Shaping a minibinder against rhodanese

The starting design is a 65-residue minibinder that lays its first helix across thiosulfate sulfurtransferase (rhodanese) from Enterobacteriaceae, with support from its second helix and a loop. Every structure and outcome here comes from computer prediction, with nothing measured in the laboratory.

Target: MSTSFFVAADWLAEHIDDPEIQIIDARMAPAGQEALRDMAAEYRAGHVPNALFFDIEALSDHTSPLPHMMPRAEAFAVAMRELGVCSDKHLVVYDEGNLFSAPRAWWMLRTFGVEKVSILAGGLEGWRRDETAAGTRDAGGGRRGIRRAVRSSTN

Starting design: MSELDKKFIYALLESLEDEIRERFPGPDFDEERYEELVKGLEKEFPGVDIKELVKEFLEEISKRR

Folding the sequences together gives this model.
Amino acid sequence: MSTSFFVAADWLAEHIDDPEIQIIDARMAPAGQEALRDMAAEYRAGHVPNALFFDIEALSDHTSPLPHMMPRAEAFAVAMRELGVCSDKHLVVYDEGNLFSAPRAWWMLRTFGVEKVSILAGGLEGWRRDETAAGTRDAGGGRRGIRRAVRSSTN
Amino acid sequence: MSELDKKFIYALLESLEDEIRERFPGPDFDEERYEELVKGLEKEFPGVDIKELVKEFLEEISKRR
Repeated sequence: MSTSFFVAADWLAEHIDDPEIQIIDARMAPAGQEALRDMAAEYRAGHVPNALFFDIEALSDHTSPLPHMMPRAEAFAVAMRELGVCSDKHLVVYDEGNLFSAPRAWWMLRTFGVEKVSILAGGLEGWRRDETAAGTRDAGGGRRGIRRAVRSSTN
Repeated sequence: MSELDKKFIYALLESLEDEIRERFPGPDFDEERYEELVKGLEKEFPGVDIKELVKEFLEEISKRR
């Protein structure tokens, strides 16, 4: 991983089934749009493969009059256990690509002890754009012998 | 610092607006909590003047209402 907080969509696609990576969908409706957007429904309609839904709104500390205060450590730990997040894995967080919510999720995870957290550059929008391009050119992504074979060039 | 890294830091500050407002100067200012937040941010972003960025951020959001 470089000095950047980001990983590229191509890198994530190559590691999509790596058991040491957990992908976190941290999409959040912008303030004022909560009645218009159901992020859990959008997650169910489509997400990066293997992604877990990280509901920032539900995880915020609602004992404060402010809407987006950090959760208490114990509550966060319970939620992460229920979600299946392992603090010793490399977590890759994404939002739609607007950076509205992925940096917050990154901070929450770092603050509560996850040592390796990255952001998917371009978010879900960028991921889908790459899937469309790959679909027209690399639709048979399981064909290992194409284009100097990704495997051999990564050695 | 790359343009993407700077964009990330500003986006993070946007997402922490409520915590920053609670800690920044005003009738309810809590200097210790502000320093803890800033220290945490400085740890994650070495070489960045976090206090200056937070000051600029607060000035910017005050113009939004």

Binder Phe8 nestles among target Phe5, Phe6, Pro103, Trp106 and Ile119, while binder Leu12, Leu16 and Leu41 meet target Trp107. Binder Asp18 and Glu19 lie along the target loop from Leu66 to Met70. Each trial swaps binder residues in the running best, initially the starting design.

Trial 1. Binder Leu16 rests against target Trp107. Does p.Leu16Trp damage the interface?

Prediction: Yes, binding likely suffers. The model cannot place the variant confidently, perhaps because tryptophan's double ring is too bulky here.

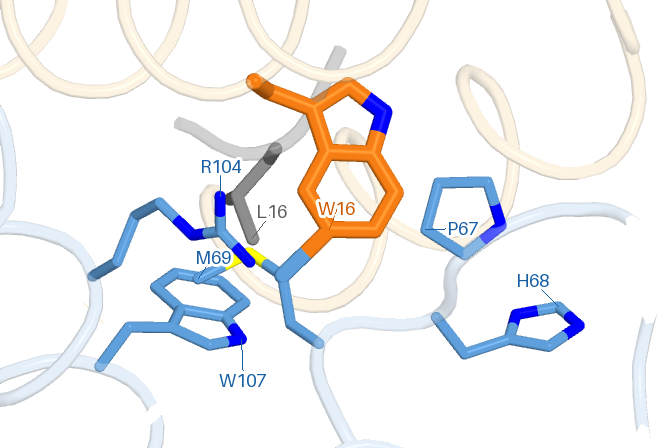
The p.Leu16Trp swap near target Arg104 and Trp107, with the old side chain gray, the new one orange and target residues blue. Dashes in these pictures mark polar contacts in a single prediction; some don't hold up in repeat predictions, and the text doesn't count them.

Trial 2. Binder Leu4 touches target Phe6, while Ile9 and Arg23 make no lasting contact. True or false: p.Leu4Arg + p.Ile9Leu + p.Arg23Leu would cost some binding.

Prediction: False; it gains binding and becomes the running best. Arg4 still touches target Phe6, and neither new leucine engages the target. Binder Leu12 picks up target Trp106, while binder Glu44 leaves target Trp107. These small shifts do not clearly explain the gain.

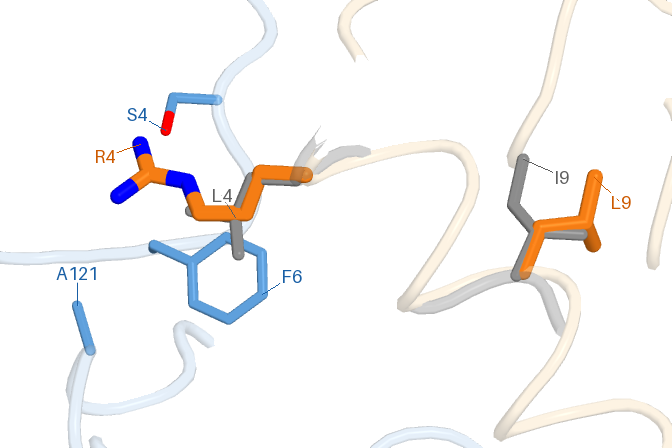
The p.Leu4Arg and p.Ile9Leu swaps with target Ser4, Phe6 and Ala121.

Trial 3. Binder Leu16 meets target Trp107, and binder Arg33 grazes target Met69. Binder Glu44 touches target Trp106 and forms a salt bridge with target Arg110. Is p.Leu16Tyr + p.Arg33Leu + p.Glu44Gly an upgrade?

Prediction: No, it's a steep downgrade, with no reliable placement. Tyrosine may crowd the interface, while glycine cannot form the salt bridge and tends to loosen helices.

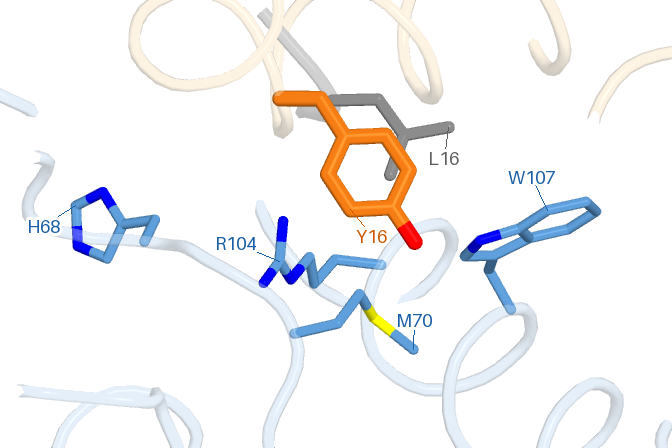
The p.Leu16Tyr swap, overlaid on the earlier design's pose, near target Met70, Arg104 and Trp107.

Trial 4. Binder Arg4 touches target Phe6, and binder Leu16 target Trp107. Binder Asp18 lies against target Leu66, Pro67 and His68, hydrogen-bonding to the His68 backbone. Should we expect p.Arg4Glu + p.Leu16Phe + p.Asp18Ile to boost binding?

Prediction: No, expect a sharp decline. Phe16 keeps target Trp107 and binder Leu23 gains target Leu66, but Glu4 disengages and Ile18 only brushes target Ala31. Binder Glu19 also loses its hydrogen bond to the target Met70 backbone, suggesting a weaker hold on that loop.

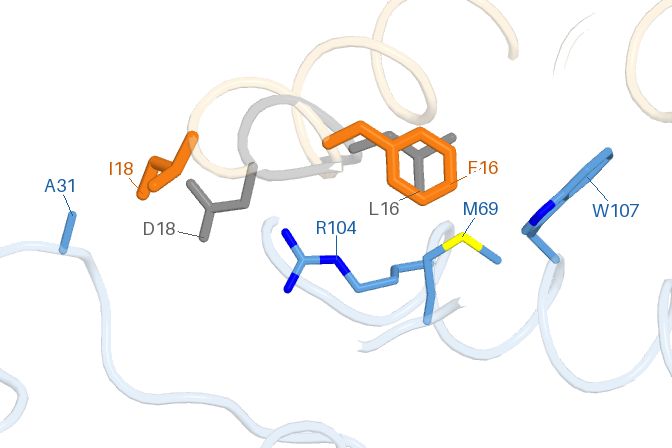
The p.Asp18Ile and p.Leu16Phe swaps, with the old binder overlaid on the new pose, near target Ala31, Met69 and Trp107.

Trial 5. Binder Ala11 touches target Pro103. Is binding better after p.Ala11Gln, or not?

Prediction: Not better; about the same, so the running best stays. Gln11 leans on target Leu99 instead, apparently an even trade.

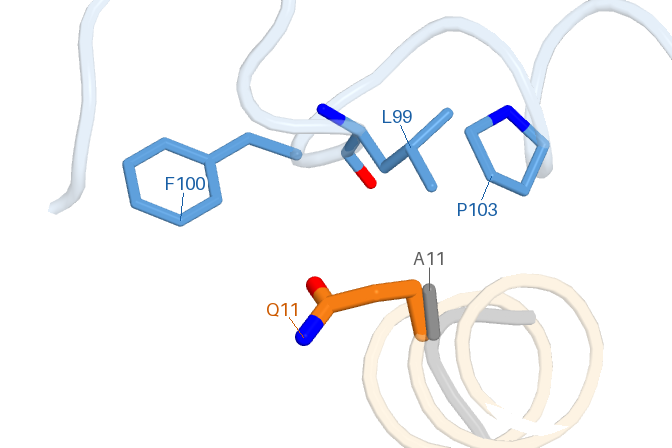
The p.Ala11Gln swap with target Leu99, Phe100 and Pro103.

Trial 6. Binder Glu19 lies against target Met69 and Met70, hydrogen-bonding to the Met70 backbone. Is p.Glu19Gln a help, a hindrance or neither?

Prediction: A hindrance. Gln19 keeps both methionines but bonds to the target His68 backbone instead. A charged carboxylate probably suits the Met70 backbone NH better than a neutral amide does.

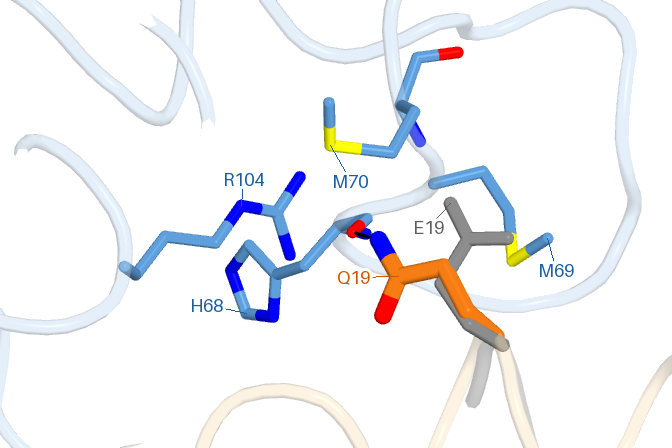
The p.Glu19Gln swap with target His68, Met69 and Met70.

Trial 7. Binder Phe8 fills its hydrophobic pocket, binder Leu16 meets target Trp107, and binder Glu22 touches target Leu66 and Met69. Does p.Phe8Tyr + p.Leu16Met + p.Glu22Thr damage the interface?

Prediction: Yes, binding likely suffers badly. Tyr8 and Met16 keep the old partners, but Thr22 loses target Leu66. Although new hydrogen bonds reach target Arg104 and His68, binder Glu19 loses its bond to target Met70. That loss, or burying tyrosine's hydroxyl, may be costly.

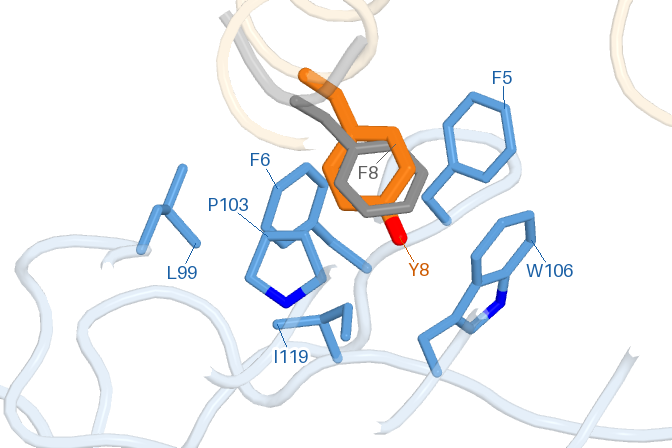
The p.Phe8Tyr swap among target Phe5, Phe6, Pro103, Trp106 and Ile119.

Trial 8. Binder Glu19 holds the target Met70 backbone, binder Glu44 pairs with target Arg110, and binder Phe45 touches target Phe5. True or false: p.Glu19Asp + p.Glu44Asp + p.Phe45Tyr would cost some binding.

Prediction: True, much binding is lost, and the complex becomes uncertain. Each swap is chemically modest, and this trial cannot separate their effects.

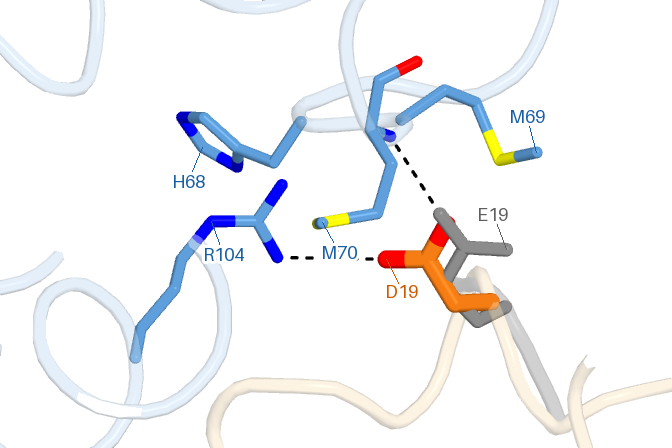
The p.Glu19Asp swap with target His68, Met69, Met70 and Arg104.

Trial 9. Binder Phe8 sits in its pocket, while binder Asp18 and Glu19 bond to the target backbone at His68 and Met70. Is p.Phe8Ile + p.Asp18Thr + p.Glu19Gln an upgrade?

Prediction: No, it's a large downgrade. Ile8 misses target Trp106, Thr18 bonds to the target Pro67 backbone, and Gln19 again shifts its bond to target His68. Both pocket and loop seem less well held.

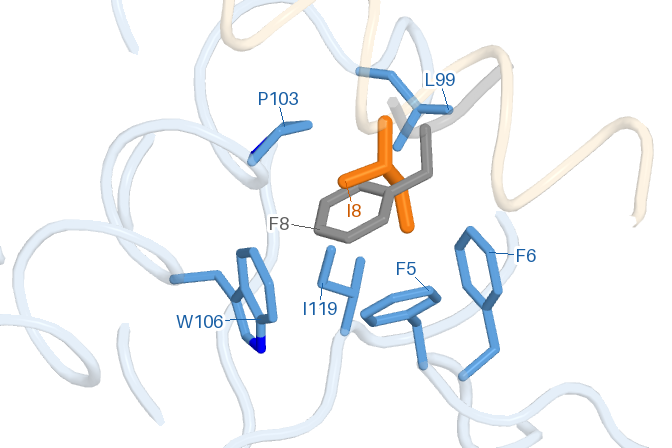
The p.Phe8Ile swap among target Phe5, Phe6, Pro103, Trp106 and Ile119.

Trial 10. Binder Arg4, Asp5 and Leu41 touch target Phe6, Phe5 and Trp107, respectively. Should we expect p.Arg4Val + p.Asp5Ala + p.Leu41Tyr to boost binding?

Prediction: No, expect a steep fall. No dependable pose emerges. The smaller side chains may give up packing, or tyrosine may crowd target Trp107.

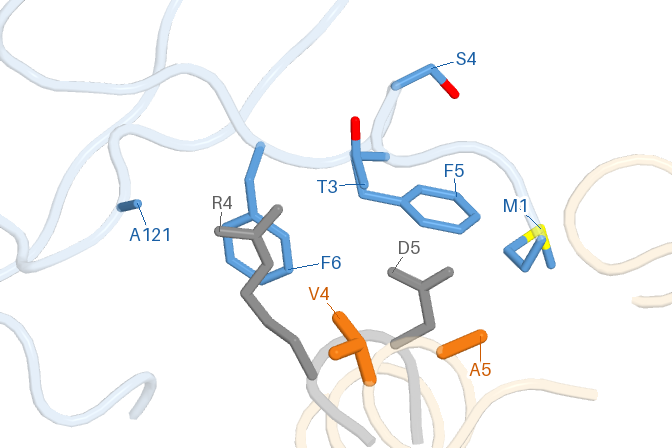
The p.Arg4Val and p.Asp5Ala swaps with target Ser4, Phe5 and Phe6.

Trial 11. Binder Ala11 touches target Pro103, while binder Lys7 and Lys43 have no regular partner. Is binding better after p.Lys7Tyr + p.Ala11Gln + p.Lys43Tyr, or not?

Prediction: Better, yes, and all three carry forward. Tyr7 and Gln11 both press on target Leu99, with Gln11 also hydrogen-bonding to its backbone. Tyr43 skims target Arg110. Since Gln11 alone made little difference, the gain probably needs one or both tyrosines; Tyr7 may help position the glutamine.

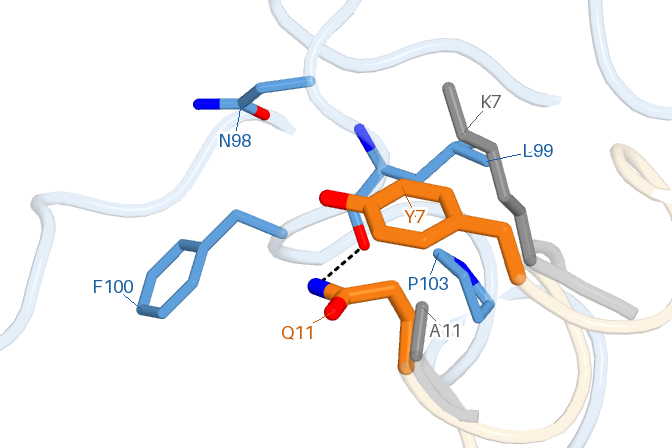
The p.Ala11Gln and p.Lys7Tyr swaps with target Asn98, Leu99 and Phe100.

Trial 12. Binder Glu19 still touches target Met69 and bonds to the Met70 backbone. What is the verdict on p.Glu19Phe: help, hindrance or neither?

Prediction: A major hindrance. Phe19 touches target Pro67 and Met69, but its ring cannot replace the hydrogen bond. Binder Asp18 also loses its bond to target His68, and binder Glu22 leaves target Leu66. The ring appears to unsettle its neighbours' grip.

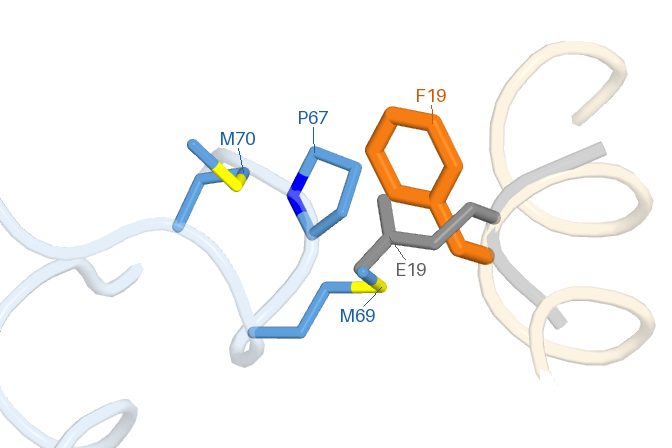
The p.Glu19Phe swap, with the old binder overlaid on the new pose, near target Pro67, Met69 and Met70.

Trial 13. Binder Asp5 touches target Phe5, binder Glu44 pairs with target Arg110, and binder Phe45 meets target Phe5 and Trp106. Does p.Asp5Glu + p.Glu44Phe + p.Phe45Arg damage the interface?

Prediction: Yes, binding likely suffers greatly. All three new residues touch target Phe5, and Phe44 meets target Trp106, but Arg45 does not, and the salt bridge is gone. Binder Gln11 and Asp18 lose their bonds to the target backbone, suggesting the disturbance spreads.

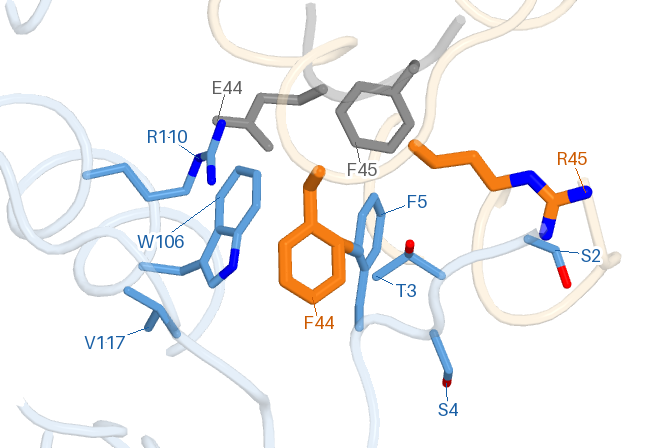
The p.Glu44Phe and p.Phe45Arg swaps with target Phe5, Trp106 and Arg110.

Trial 14. Binder Asp5 and Phe45 flank target Phe5, and Phe45 also meets target Trp106. Binder Leu12 covers target Pro103, Trp106 and Trp107. True or false: p.Asp5Tyr + p.Leu12Ala + p.Phe45Val would cost some binding.

Prediction: True, and heavily; the model settles on no trustworthy arrangement. Shrinking two hydrophobic side chains plausibly hollows out the interface, though Tyr5 may contribute.

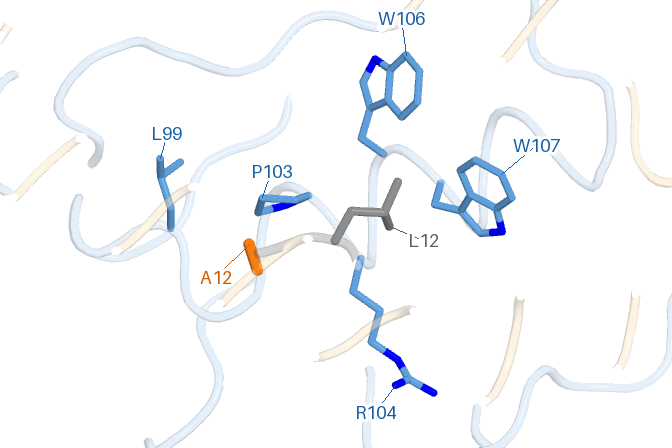
The p.Leu12Ala swap with target Pro103, Trp106 and Trp107.

Trial 15. Binder Glu19 rests on target Met69 and Met70 and bonds to the latter's backbone. Is p.Glu19Asp an upgrade?

Prediction: Yes, it's an upgrade and the new running best. Asp19 keeps those contacts, while binder Leu16 gains target Met70 and binder Asp18 gains target Met69. The shorter acid may draw helix and loop closer. This suggests that its companion swaps drove the decline in trial 8, although the parent design differed.

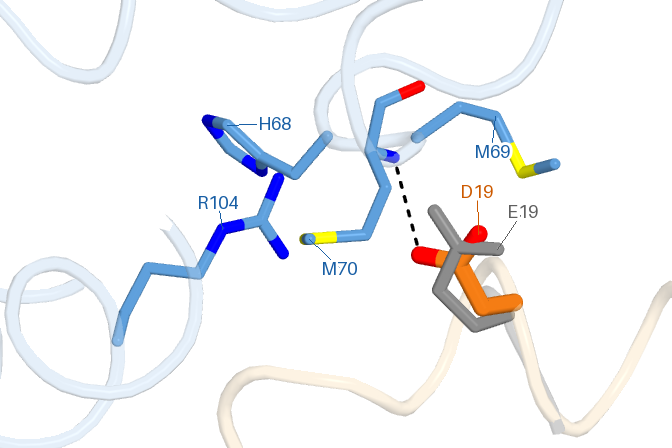
The p.Glu19Asp swap with target His68, Met69, Met70 and Arg104.

Trial 16. Binder Asp19 holds target Met70, while binder Arg33 and Gly40 graze target Met69 and Trp107, respectively. Should we expect p.Asp19Glu + p.Arg33Lys + p.Gly40Ala to boost binding?

Prediction: No, expect a decline. Glu19 keeps the backbone bond and adds a salt bridge to target Arg104, Ala40 meets target Trp107, and Lys33 disengages. However, the contacts gained in trial 15 vanish, consistent with the longer acid fitting less snugly.

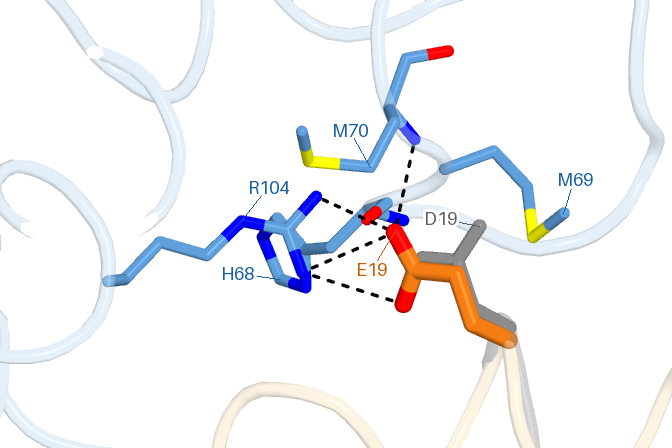
The p.Asp19Glu swap with target His68, Met69, Met70 and Arg104.

The best design overall comes from trial 15 and carries p.Leu4Arg + p.Lys7Tyr + p.Ile9Leu + p.Ala11Gln + p.Glu19Asp + p.Arg23Leu + p.Lys43Tyr. It is predicted to bind far better than the start, with a confidently modelled interface.

Final design: MSERDKYFLYQLLESLEDDIRELFPGPDFDEERYEELVKGLEYEFPGVDIKELVKEFLEEISKRR

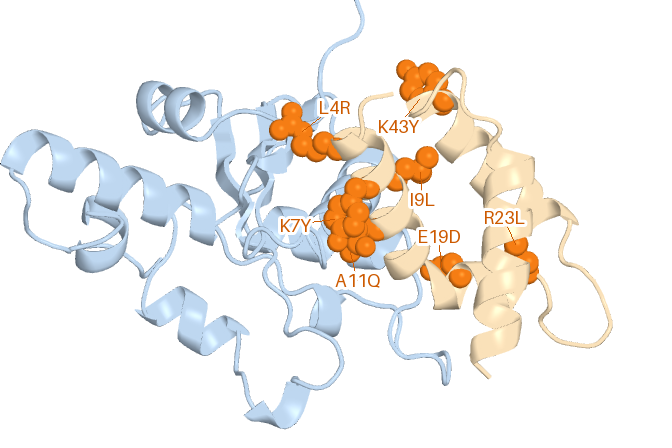
The final complex, with the target pale blue, the binder pale orange and side chains that differ from the start as orange spheres.

Against this target, the predictions favor a hydrophobic centre: binder Phe8, Leu12, Leu16, Leu41 and Phe45 covering target Phe5, Pro103, Trp106 and Trp107. They favor acids around it, with binder Asp18 and Asp19 bonding to the target backbone at His68 and Met70, and binder Glu44 pairing with target Arg110. Binder Tyr7 and Gln11 together extend the interface over target Leu99.

Single swaps argue against tryptophan at binder position 16 and against glutamine or phenylalanine at 19, where aspartate also outperforms glutamate. Combined swaps suggest, less certainly, avoiding smaller residues in the hydrophobic centre or replacements for Asp18 and Glu44.